# Reading a Binding Site Through Its Glutamate

Start with a glutamate on an exposed strand of the target. It carries a negative charge, and hydrophobic residues lie close by. What should a binder place against such a mixture? The target is the DUF7352 domain-containing protein from Nitrincola, and the binder is a nanobody.

Target sequence: MKTIRQVTLDAHKPVNELLLREGYRIVKTEFSLLNQSIVAWIEEPLRADLPLLPCFLKVIENSQPVPLVYEYVSSAFNPFESKAVHLFKVPESVARAEPTTLSAVA

Starting nanobody: DVQLVESGGGSVQAGGSLRLSCAASGRSISEFHMAWFRQAPGKEREFVVAIQRSLNETSYADSVKGRFTISVDNAKDTVYLQMNSLKPEDTAVYYCAAFRWDQVVPKPYFYWGLGTQVTVSS

Folding the sequences together gives this model.
Amino acid sequence: MKTIRQVTLDAHKPVNELLLREGYRIVKTEFSLLNQSIVAWIEEPLRADLPLLPCFLKVIENSQPVPLVYEYVSSAFNPFESKAVHLFKVPESVARAEPTTLSAVA
Amino acid sequence: DVQLVESGGGSVQAGGSLRLSCAASGRSISEFHMAWFRQAPGKEREFVVAIQRSLNETSYADSVKGRFTISVDNAKDTVYLQMNSLKPEDTAVYYCAAFRWDQVVPKPYFYWGLGTQVTVSS
């Protein structure tokens, strides 16, 4: 059996860390006007015997440079700014090395 | 296409209340995200509030939070804007909007009503 849940990402974080059940899949994204960021629908197995895996996600504005090692996931369109935002999966080694000194808490 | 007609505008003194209605025809409002915008004379159109049905989220402009409440009656294909504690700065033509988007379309389609005037005197 499977479940799908919504997860709101923080566009201001250098990276968003999620703990997701092995076999997860990001199935849809949408721009949230309330949060000014991406909401992702994530499908997960309902299997307690499967491990939780870290998943590192970054919200990047259109036309911004993106490292080649980041894996594209999906895009969402902000209807009022005529710009897309893009969701990328960041490799764990890179995500754990990301500096946080310039990012605000929360 | 969907047609939107606003009503309920008028003149009120500061501190008063008004309730705007937006009646839809042609297509069901359940197919759309719904919003209110306003435009004061000589200013650009300003976002007031939106309902994102897919996310079950409502987003208000900071200038109206706590004073305005959007609601929807799907059976009547009507959207409402309850405006309380009105200020002279709220004076504007208020427009109802319906919109959709997806990942294939780079920009959403907006359907606009004709607007209803709200005037708040001090």

Numbering runs sequentially along each chain. All structures and binding outcomes here come from computation; nothing was measured at the bench.

The glutamate is Glu30 of the target. In the starting model, the binder's Gln52 and Ser54, both in CDR2, hydrogen-bond to it. Nearby, binder Leu55 packs against target Val39 and Trp41, while CDR3 reaches target Phe77 and Pro79. Each trial edits the running best, which at first is the starting design.

## CDR2 against the target's Glu30

Problem: In trial 1, does serine 54 to asparagine make the binder bind the target better?

Solution: No, it is predicted to bind worse, so the starting design stays the running best. Ser54 hydrogen-bonds to target Glu30; with Asn54 the model finds no dependable placement. Asparagine is also polar but bulkier, and the added size may be hard to fit here.

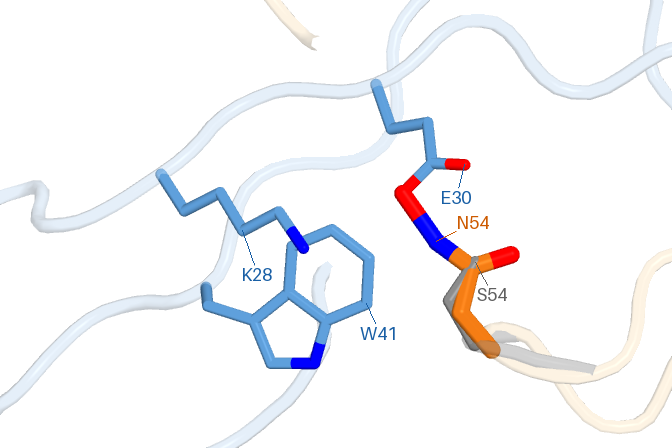
Serine 54 to asparagine, near target Lys28, Glu30 and Trp41; the old side chain is gray, the new one orange and the target's residues blue. Each close-up shows one of several predicted models, with close polar atoms joined by dashes; the text follows the consensus of the predictions, so the two can differ.

Problem: In trial 2, what is the binding outcome of serine 54 to threonine?

Solution: No meaningful shift is predicted, and the running best is unchanged. Thr54 keeps the hydrogen bond to target Glu30. Both side chains carry a hydroxyl, which probably explains the even result.

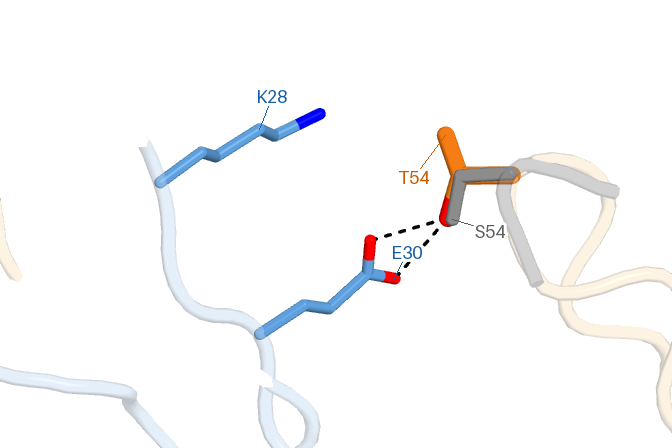
Serine 54 to threonine, with target Lys28 and Glu30.

Problem: Trial 3 comes as a statement: glutamine 52 to glutamate would impair recognition of the target. True?

Solution: True, recognition is predicted to be badly impaired, and the edit is dropped. Gln52 hydrogen-bonds to target Glu30 and to the backbone of Phe31 and Leu33, and it packs on Ser32 and Leu33. Glu52 has no reliable modelled pose. A likely reason is charge: a second carboxylate faces the target's own.

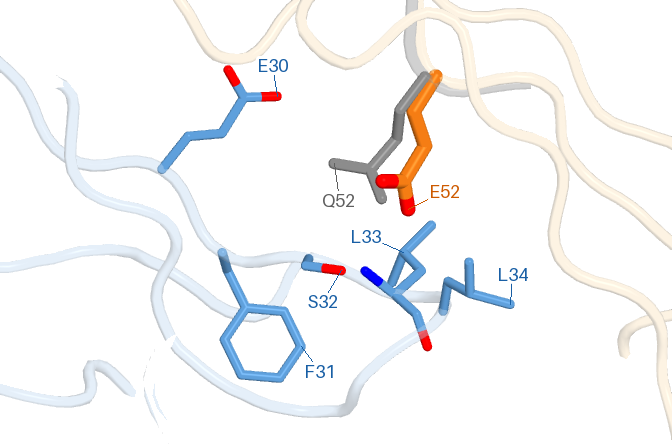
Glutamine 52 to glutamate, laid onto the earlier design's pose, near target Glu30, Phe31, Ser32, Leu33 and Leu34.

## Where CDR1 meets CDR2

Problem: Could histidine 33 to isoleucine together with serine 54 to asparagine, in trial 4, boost the avidity of the binder for the target?

Solution: No, the pair likely reduces binding, and by a large predicted margin. The starting design remains the running best. His33, in CDR1, only grazes target Glu30, while Ser54 hydrogen-bonds to it. Neither replacement settles into a trustworthy position, so the contacts cannot divide the blame.

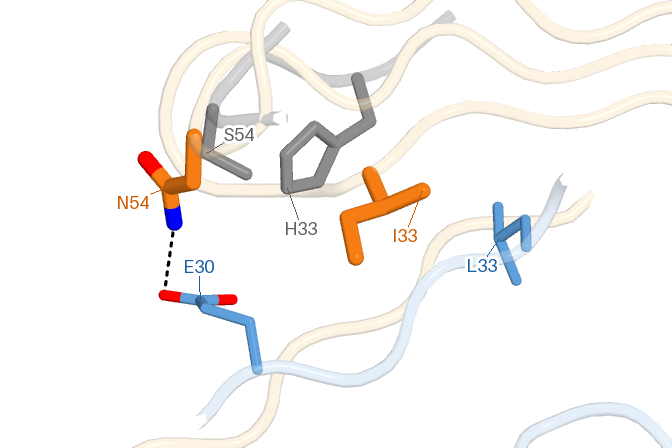
Histidine 33 to isoleucine and serine 54 to asparagine, near target Glu30 and Leu33.

Problem: Trial 5 makes the same two edits and adds proline 106 to leucine in CDR3. Classify the effect on binding to the target as increased, decreased or unchanged.

Solution: Increased, by prediction, and all three edits enter the running best. Asn54 now hydrogen-bonds to target Glu30 and packs on Trp41; Ile33 sits lightly near Glu30 and Leu33. Set beside trial 4, the added Leu106 makes the difference, yet it merely brushes target Ser75. Its own contacts therefore don't explain the gain. Elsewhere, binder Trp101 picks up packing on Ser75 and a hydrogen bond to its backbone.

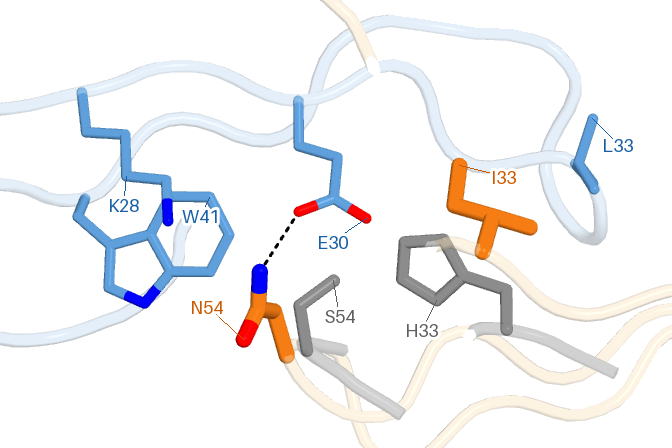
Histidine 33 to isoleucine and serine 54 to asparagine in the trial 5 model, near target Lys28, Glu30, Leu33 and Trp41.

## CDR3 over the target's Phe77

Problem: In trial 6, does phenylalanine 110 to glutamate make the binder bind the target better?

Solution: Yes, binding is predicted to go up, and the edit is carried forward. Phe110 packs on target Phe77 and Pro79. Glu110 gives up Pro79, keeps contact with Phe77 and gains a hydrogen bond to Ser82. The likely benefit is a polar partner for that serine.

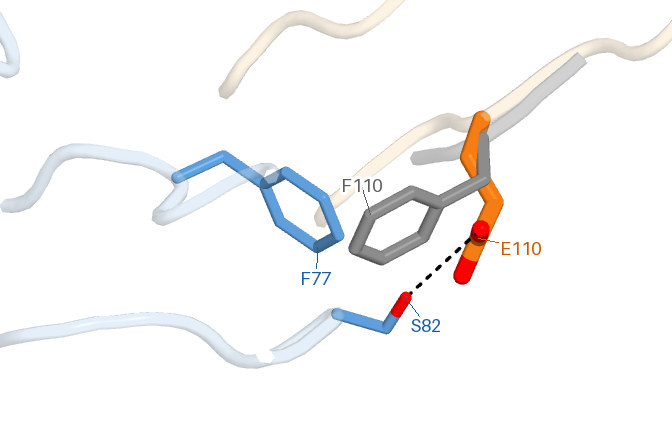
Phenylalanine 110 to glutamate, with target Phe77 and Ser82.

Problem: What is the binding outcome of trial 7, which combines asparagine 54 to serine, phenylalanine 99 to leucine and leucine 106 to proline?

Solution: A large reduction is predicted, and the running best stands. Ser54 keeps the hydrogen bond to target Glu30 but loses the packing Asn54 had there. Leu99 holds Pro79 without Phe77, and Pro106 loses Leu106's packing on Tyr72. Lost hydrophobic contact is a plausible cause, but the edits come together and cannot be ranked.

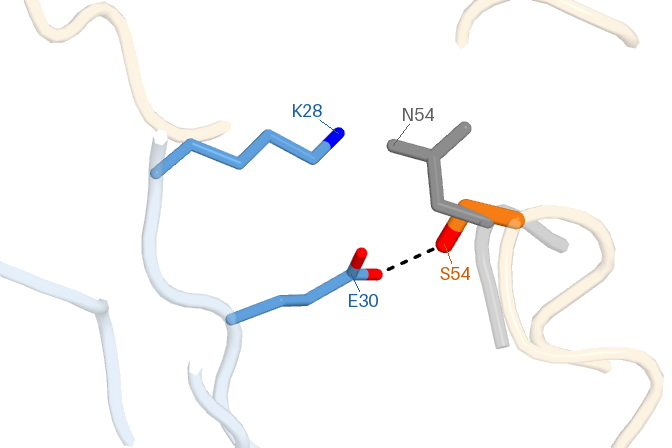
Asparagine 54 to serine, with target Lys28 and Glu30.

## CDR2 positions off the main contact surface

Problem: Trial 8 as a statement: arginine 53 to leucine would impair recognition of the target. True?

Solution: Not true; recognition is predicted to hold steady, and the running best is kept. Neither Arg53 nor Leu53 makes a lasting contact with the target, which fits the small effect.

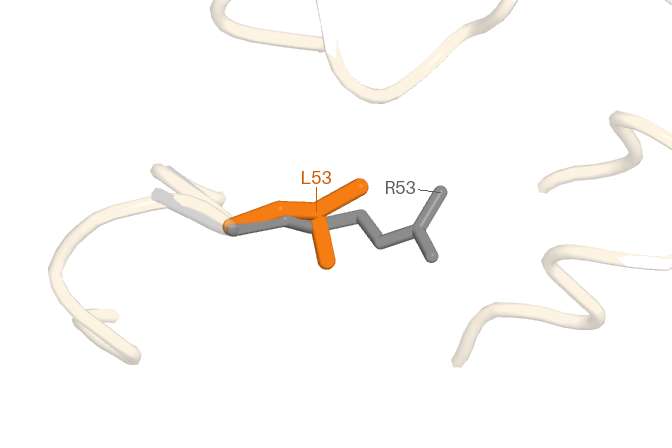
Arginine 53 to leucine, with no target residue close enough to be drawn.

Problem: Could asparagine 56 to aspartate, in trial 9, boost the avidity of the binder for the target?

Solution: No, it likely reduces binding, and the predicted drop is large; the edit is discarded. Position 56 has no steady target contact before or after. Nearby, binder Ile33 loses its packing on target Pro79 and Ala50 loses Leu33. The edit adds a negative charge, but the contacts don't show why that should cost so much.

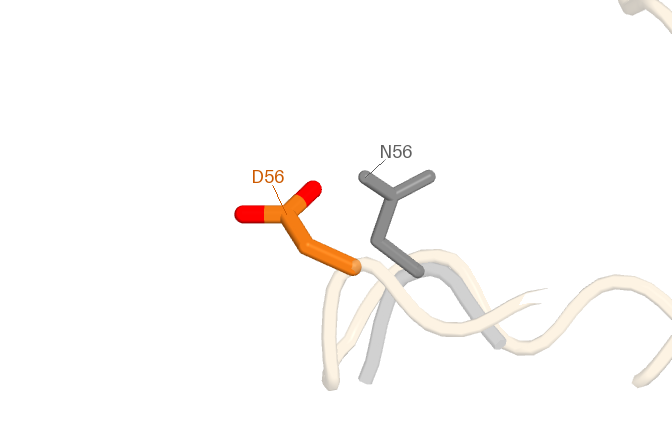
Asparagine 56 to aspartate, with no target residue close enough to be drawn.

Problem: Trial 10 pairs threonine 58 to isoleucine with tyrosine 109 to leucine. Classify the effect on binding to the target as increased, decreased or unchanged.

Solution: Increased, according to the model, and both edits join the running best. Residue 58 stays at the fringe of target Leu34, and residue 109 touches nothing steadily. The visible gain is elsewhere: binder Glu31, in CDR1, forms a salt bridge with target Lys28, though it also sits near the like-charged Glu30. How the edits bring this about, and which matters more, stays open.

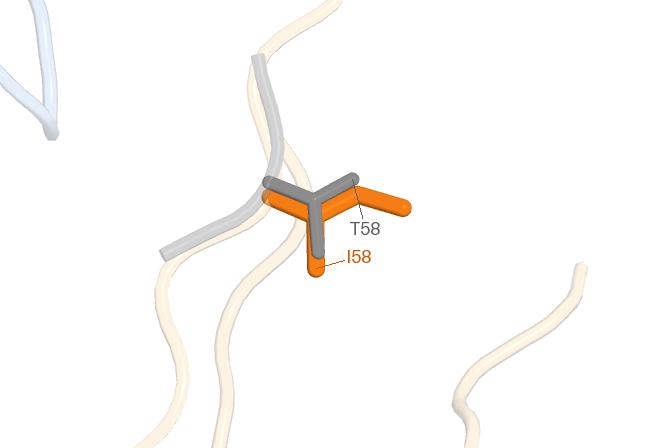
Threonine 58 to isoleucine, with no target residue close enough to be drawn.

## CDR2 beside the target's Leu33

Problem: In trial 11, does isoleucine 51 to leucine make the binder bind the target better?

Solution: No, it is predicted to bind worse, and the running best is unchanged. Ile51 lies at the edge of target Leu33, and Leu51 loses even that. Binder Ile33 and Ala50 also stop packing on Leu33. The two side chains match in size but branch differently, so a shape change that disturbs the neighbors is a reasonable guess.

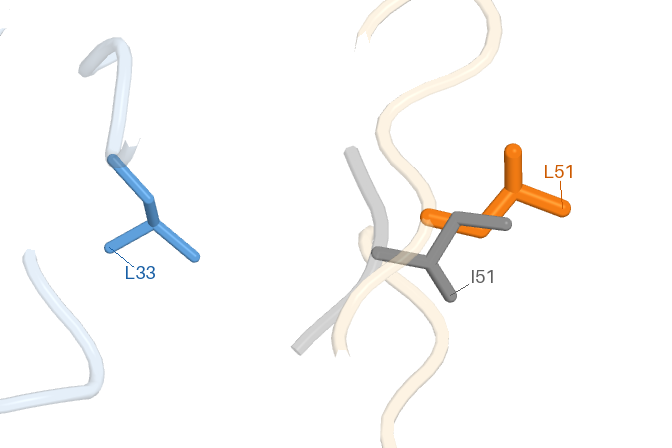
Isoleucine 51 to leucine, with target Leu33.

Problem: What is the binding outcome of serine 59 to alanine in trial 12?

Solution: No meaningful shift is expected, so the running best stays. Ser59 packs on target Leu33, and Ala59 does the same. The serine's hydroxyl has no recorded partner on the target, so losing it probably costs little.

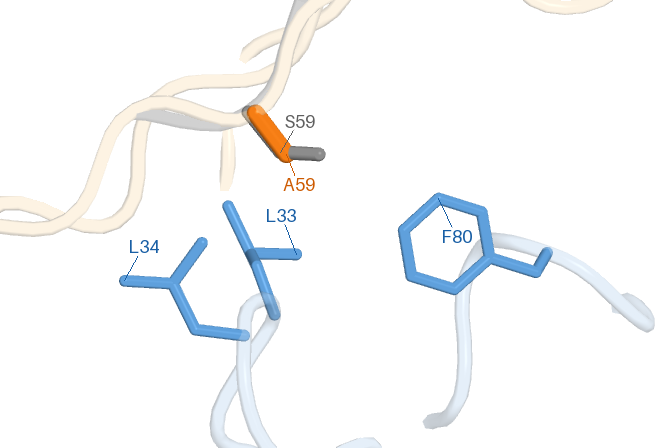
Serine 59 to alanine, near target Leu33, Leu34 and Phe80.

## Trp101, Phe99 and their neighbors

Problem: Trial 13 as a statement: asparagine 54 to threonine, leucine 55 to valine and tryptophan 101 to leucine together would impair recognition of the target. True?

Solution: True, recognition is predicted to be strongly impaired, and the edits are rejected. Trp101 packs on target Ser75, Ala76, Ala84 and His86; Leu101 reaches only the first two. Val55 loses Ser32, and Thr54 loses the hydrogen bond to Glu30. Smaller side chains covering less surface may explain the fall, but the shares are unknown.

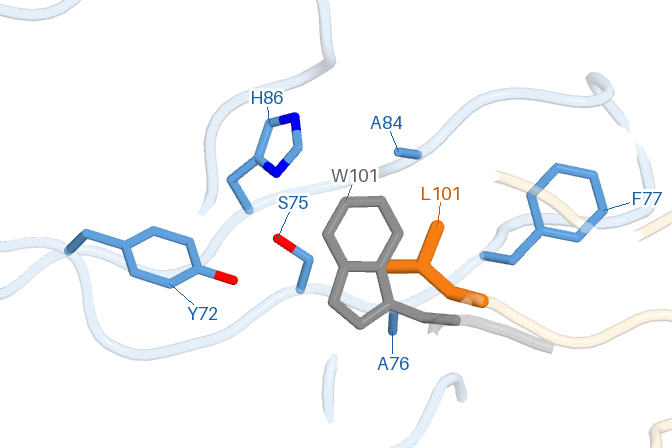
Tryptophan 101 to leucine, near target Tyr72, Ser75, Ala76, Phe77, Ala84 and His86.

Problem: Could isoleucine 33 to valine with phenylalanine 99 to leucine, in trial 14, boost the avidity of the binder for the target?

Solution: No, the pair likely reduces binding, again with a large predicted loss, and the running best stays. Ile33 packs on target Leu33 and Pro79, whereas the smaller Val33 only skims Glu30. Leu99 still packs on Phe77 and Pro79. The clearest loss is at 33, though the trial cannot separate the two edits.

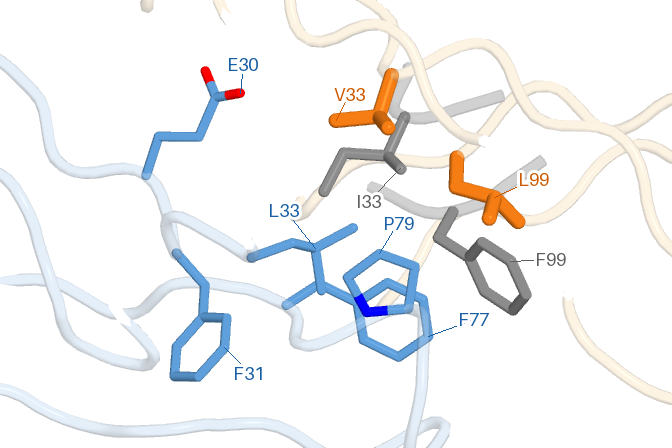
Isoleucine 33 to valine and phenylalanine 99 to leucine, near target Glu30, Phe31, Leu33, Phe77 and Pro79.

Problem: Trial 15 joins alanine 50 to glycine, asparagine 54 to phenylalanine and arginine 100 to asparagine. Classify the effect on binding to the target as increased, decreased or unchanged.

Solution: Unchanged, by prediction, and the running best is retained. Phe54 packs on target Glu30 but drops the hydrogen bond, Gly50 barely meets Leu33, and residue 100 stays peripheral. The salt bridge from binder Glu31 to Lys28 goes too. These losses would suggest a decline, so the contacts don't account for the level result.

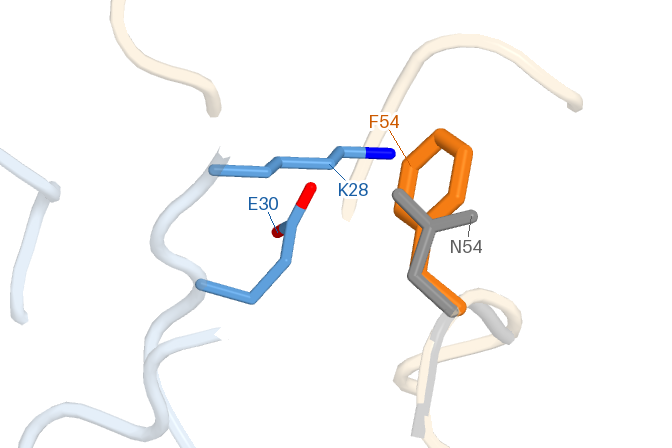
Asparagine 54 to phenylalanine, with target Lys28 and Glu30.

Problem: In trial 16, does glutamate 57 to leucine with tryptophan 101 to asparagine make the binder bind the target better?

Solution: No, it is predicted to bind far worse, and the running best holds. Glu57 hydrogen-bonds to target Ser32 and to the backbone of Leu33 and Leu34, while Trp101 packs across Ser75, Ala76, Ala84 and His86. Neither new side chain has a convincing modelled position. Leucine cannot replace glutamate's side-chain hydrogen bonds, and asparagine is much smaller than tryptophan; either change could contribute.

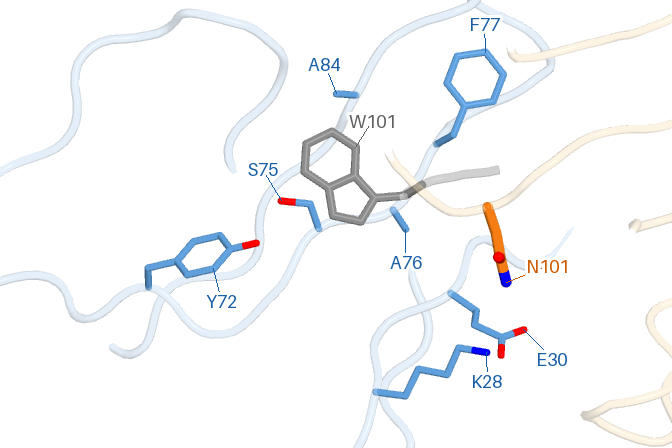
Tryptophan 101 to asparagine, near target Lys28, Glu30, Tyr72, Ser75, Ala76, Phe77 and Ala84.

Problem: What is the binding outcome of isoleucine 51 to valine with phenylalanine 99 to histidine, in trial 17?

Solution: A large reduction is predicted, and neither edit is kept. Phe99 packs on target Phe77 and Pro79; His99 keeps only Pro79. Val51 loses its faint touch on Leu33. Histidine is more polar than phenylalanine and may suit Phe77 less well, but the edit at 51 may share the blame.

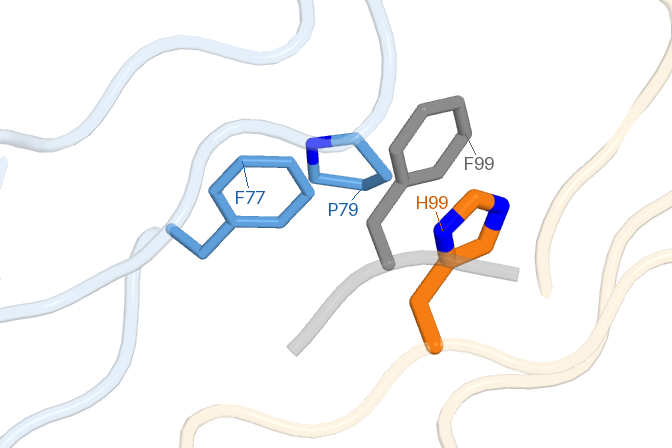
Phenylalanine 99 to histidine, with target Phe77 and Pro79.

## Back to CDR1 and the target's Glu30

Problem: Trial 18 as a statement: isoleucine 33 to histidine would impair recognition of the target. True?

Solution: True, recognition is predicted to suffer badly, and the running best keeps Ile33. His33 gains a hydrogen bond to target Glu30 but loses Ile33's packing on Leu33 and Pro79. The salt bridge between binder Glu31 and target Lys28 also disappears. A hydrophobic side chain probably suits the leucine and proline better than a polar one.

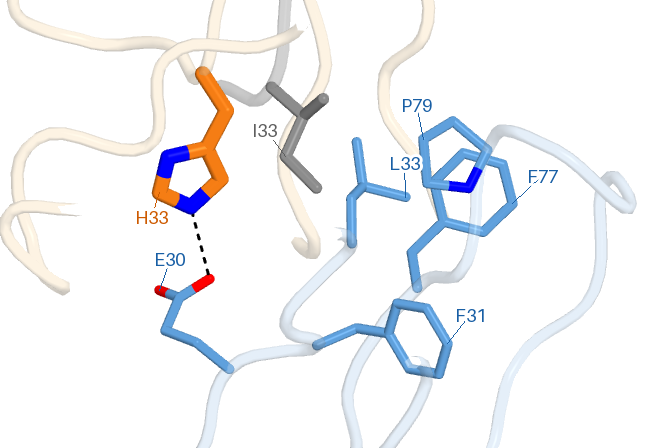
Isoleucine 33 to histidine, near target Glu30, Phe31, Leu33, Phe77 and Pro79.

Problem: Could asparagine 54 to alanine with leucine 106 to isoleucine, in trial 19, boost the avidity of the binder for the target?

Solution: No, binding likely stays level, and the running best is unchanged. Ala54 packs on target Glu30 without the hydrogen bond, and Ile106 only skims Tyr72, where Leu106 packs. The Glu31 salt bridge to Lys28 is lost as well. The contacts alone would not predict so even a result.

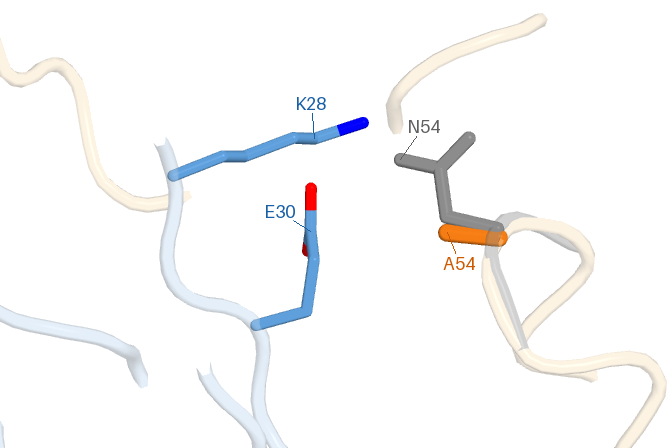
Asparagine 54 to alanine, with target Lys28 and Glu30.

## The whole interface

The overall best is the design carried forward from trial 10. It holds Ile33, Asn54, Ile58, Leu106, Leu109 and Glu110, and is predicted to bind far better than the starting design.

Final nanobody: DVQLVESGGGSVQAGGSLRLSCAASGRSISEFIMAWFRQAPGKEREFVVAIQRNLNEISYADSVKGRFTISVDNAKDTVYLQMNSLKPEDTAVYYCAAFRWDQVVLKPLEYWGLGTQVTVSS

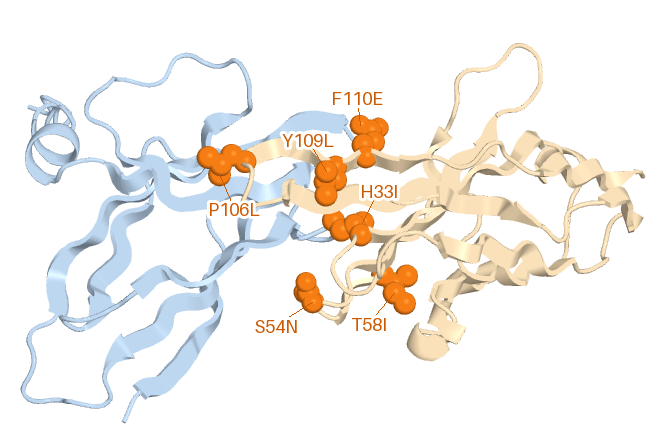
The whole final complex, with the target pale blue, the binder pale orange and the side chains that differ from the start shown as orange spheres.

What does this target want from a binder? Around its Glu30, the predictions favor an uncharged hydrogen-bonding side chain at binder position 52: glutamine serves, and glutamate is the change to avoid. Position 54 is more forgiving. Asparagine works in the final design, but alone in the starting design it is predicted to hurt, and later trials containing phenylalanine or alanine there stay level.

Beside target Leu33 and Pro79, the predictions favor isoleucine at 33 in the final setting; histidine is costly, and valine is doubtful because it was tried only with another edit. Isoleucine at 51 looks better than leucine. Glutamate at 57 matches the hydrogen-bonding groups of Ser32, Leu33 and Leu34, though its replacement was never tested alone.

In CDR3, the broad aromatic Trp101 covers Ser75, Ala76, Ala84 and His86, and Phe99 covers Phe77 and Pro79. Every trial that replaces either is predicted to lose heavily, always alongside other edits, so keeping both is the cautious choice. Glutamate at 110 pairs well with Ser82. Leucine at 106 is favored over proline, with doubt about why.

Positions 53 and 59 tolerate the edits tried. Position 56 warns against treating a residue without contacts as free: aspartate there is predicted to be very costly, for reasons the contacts do not reveal.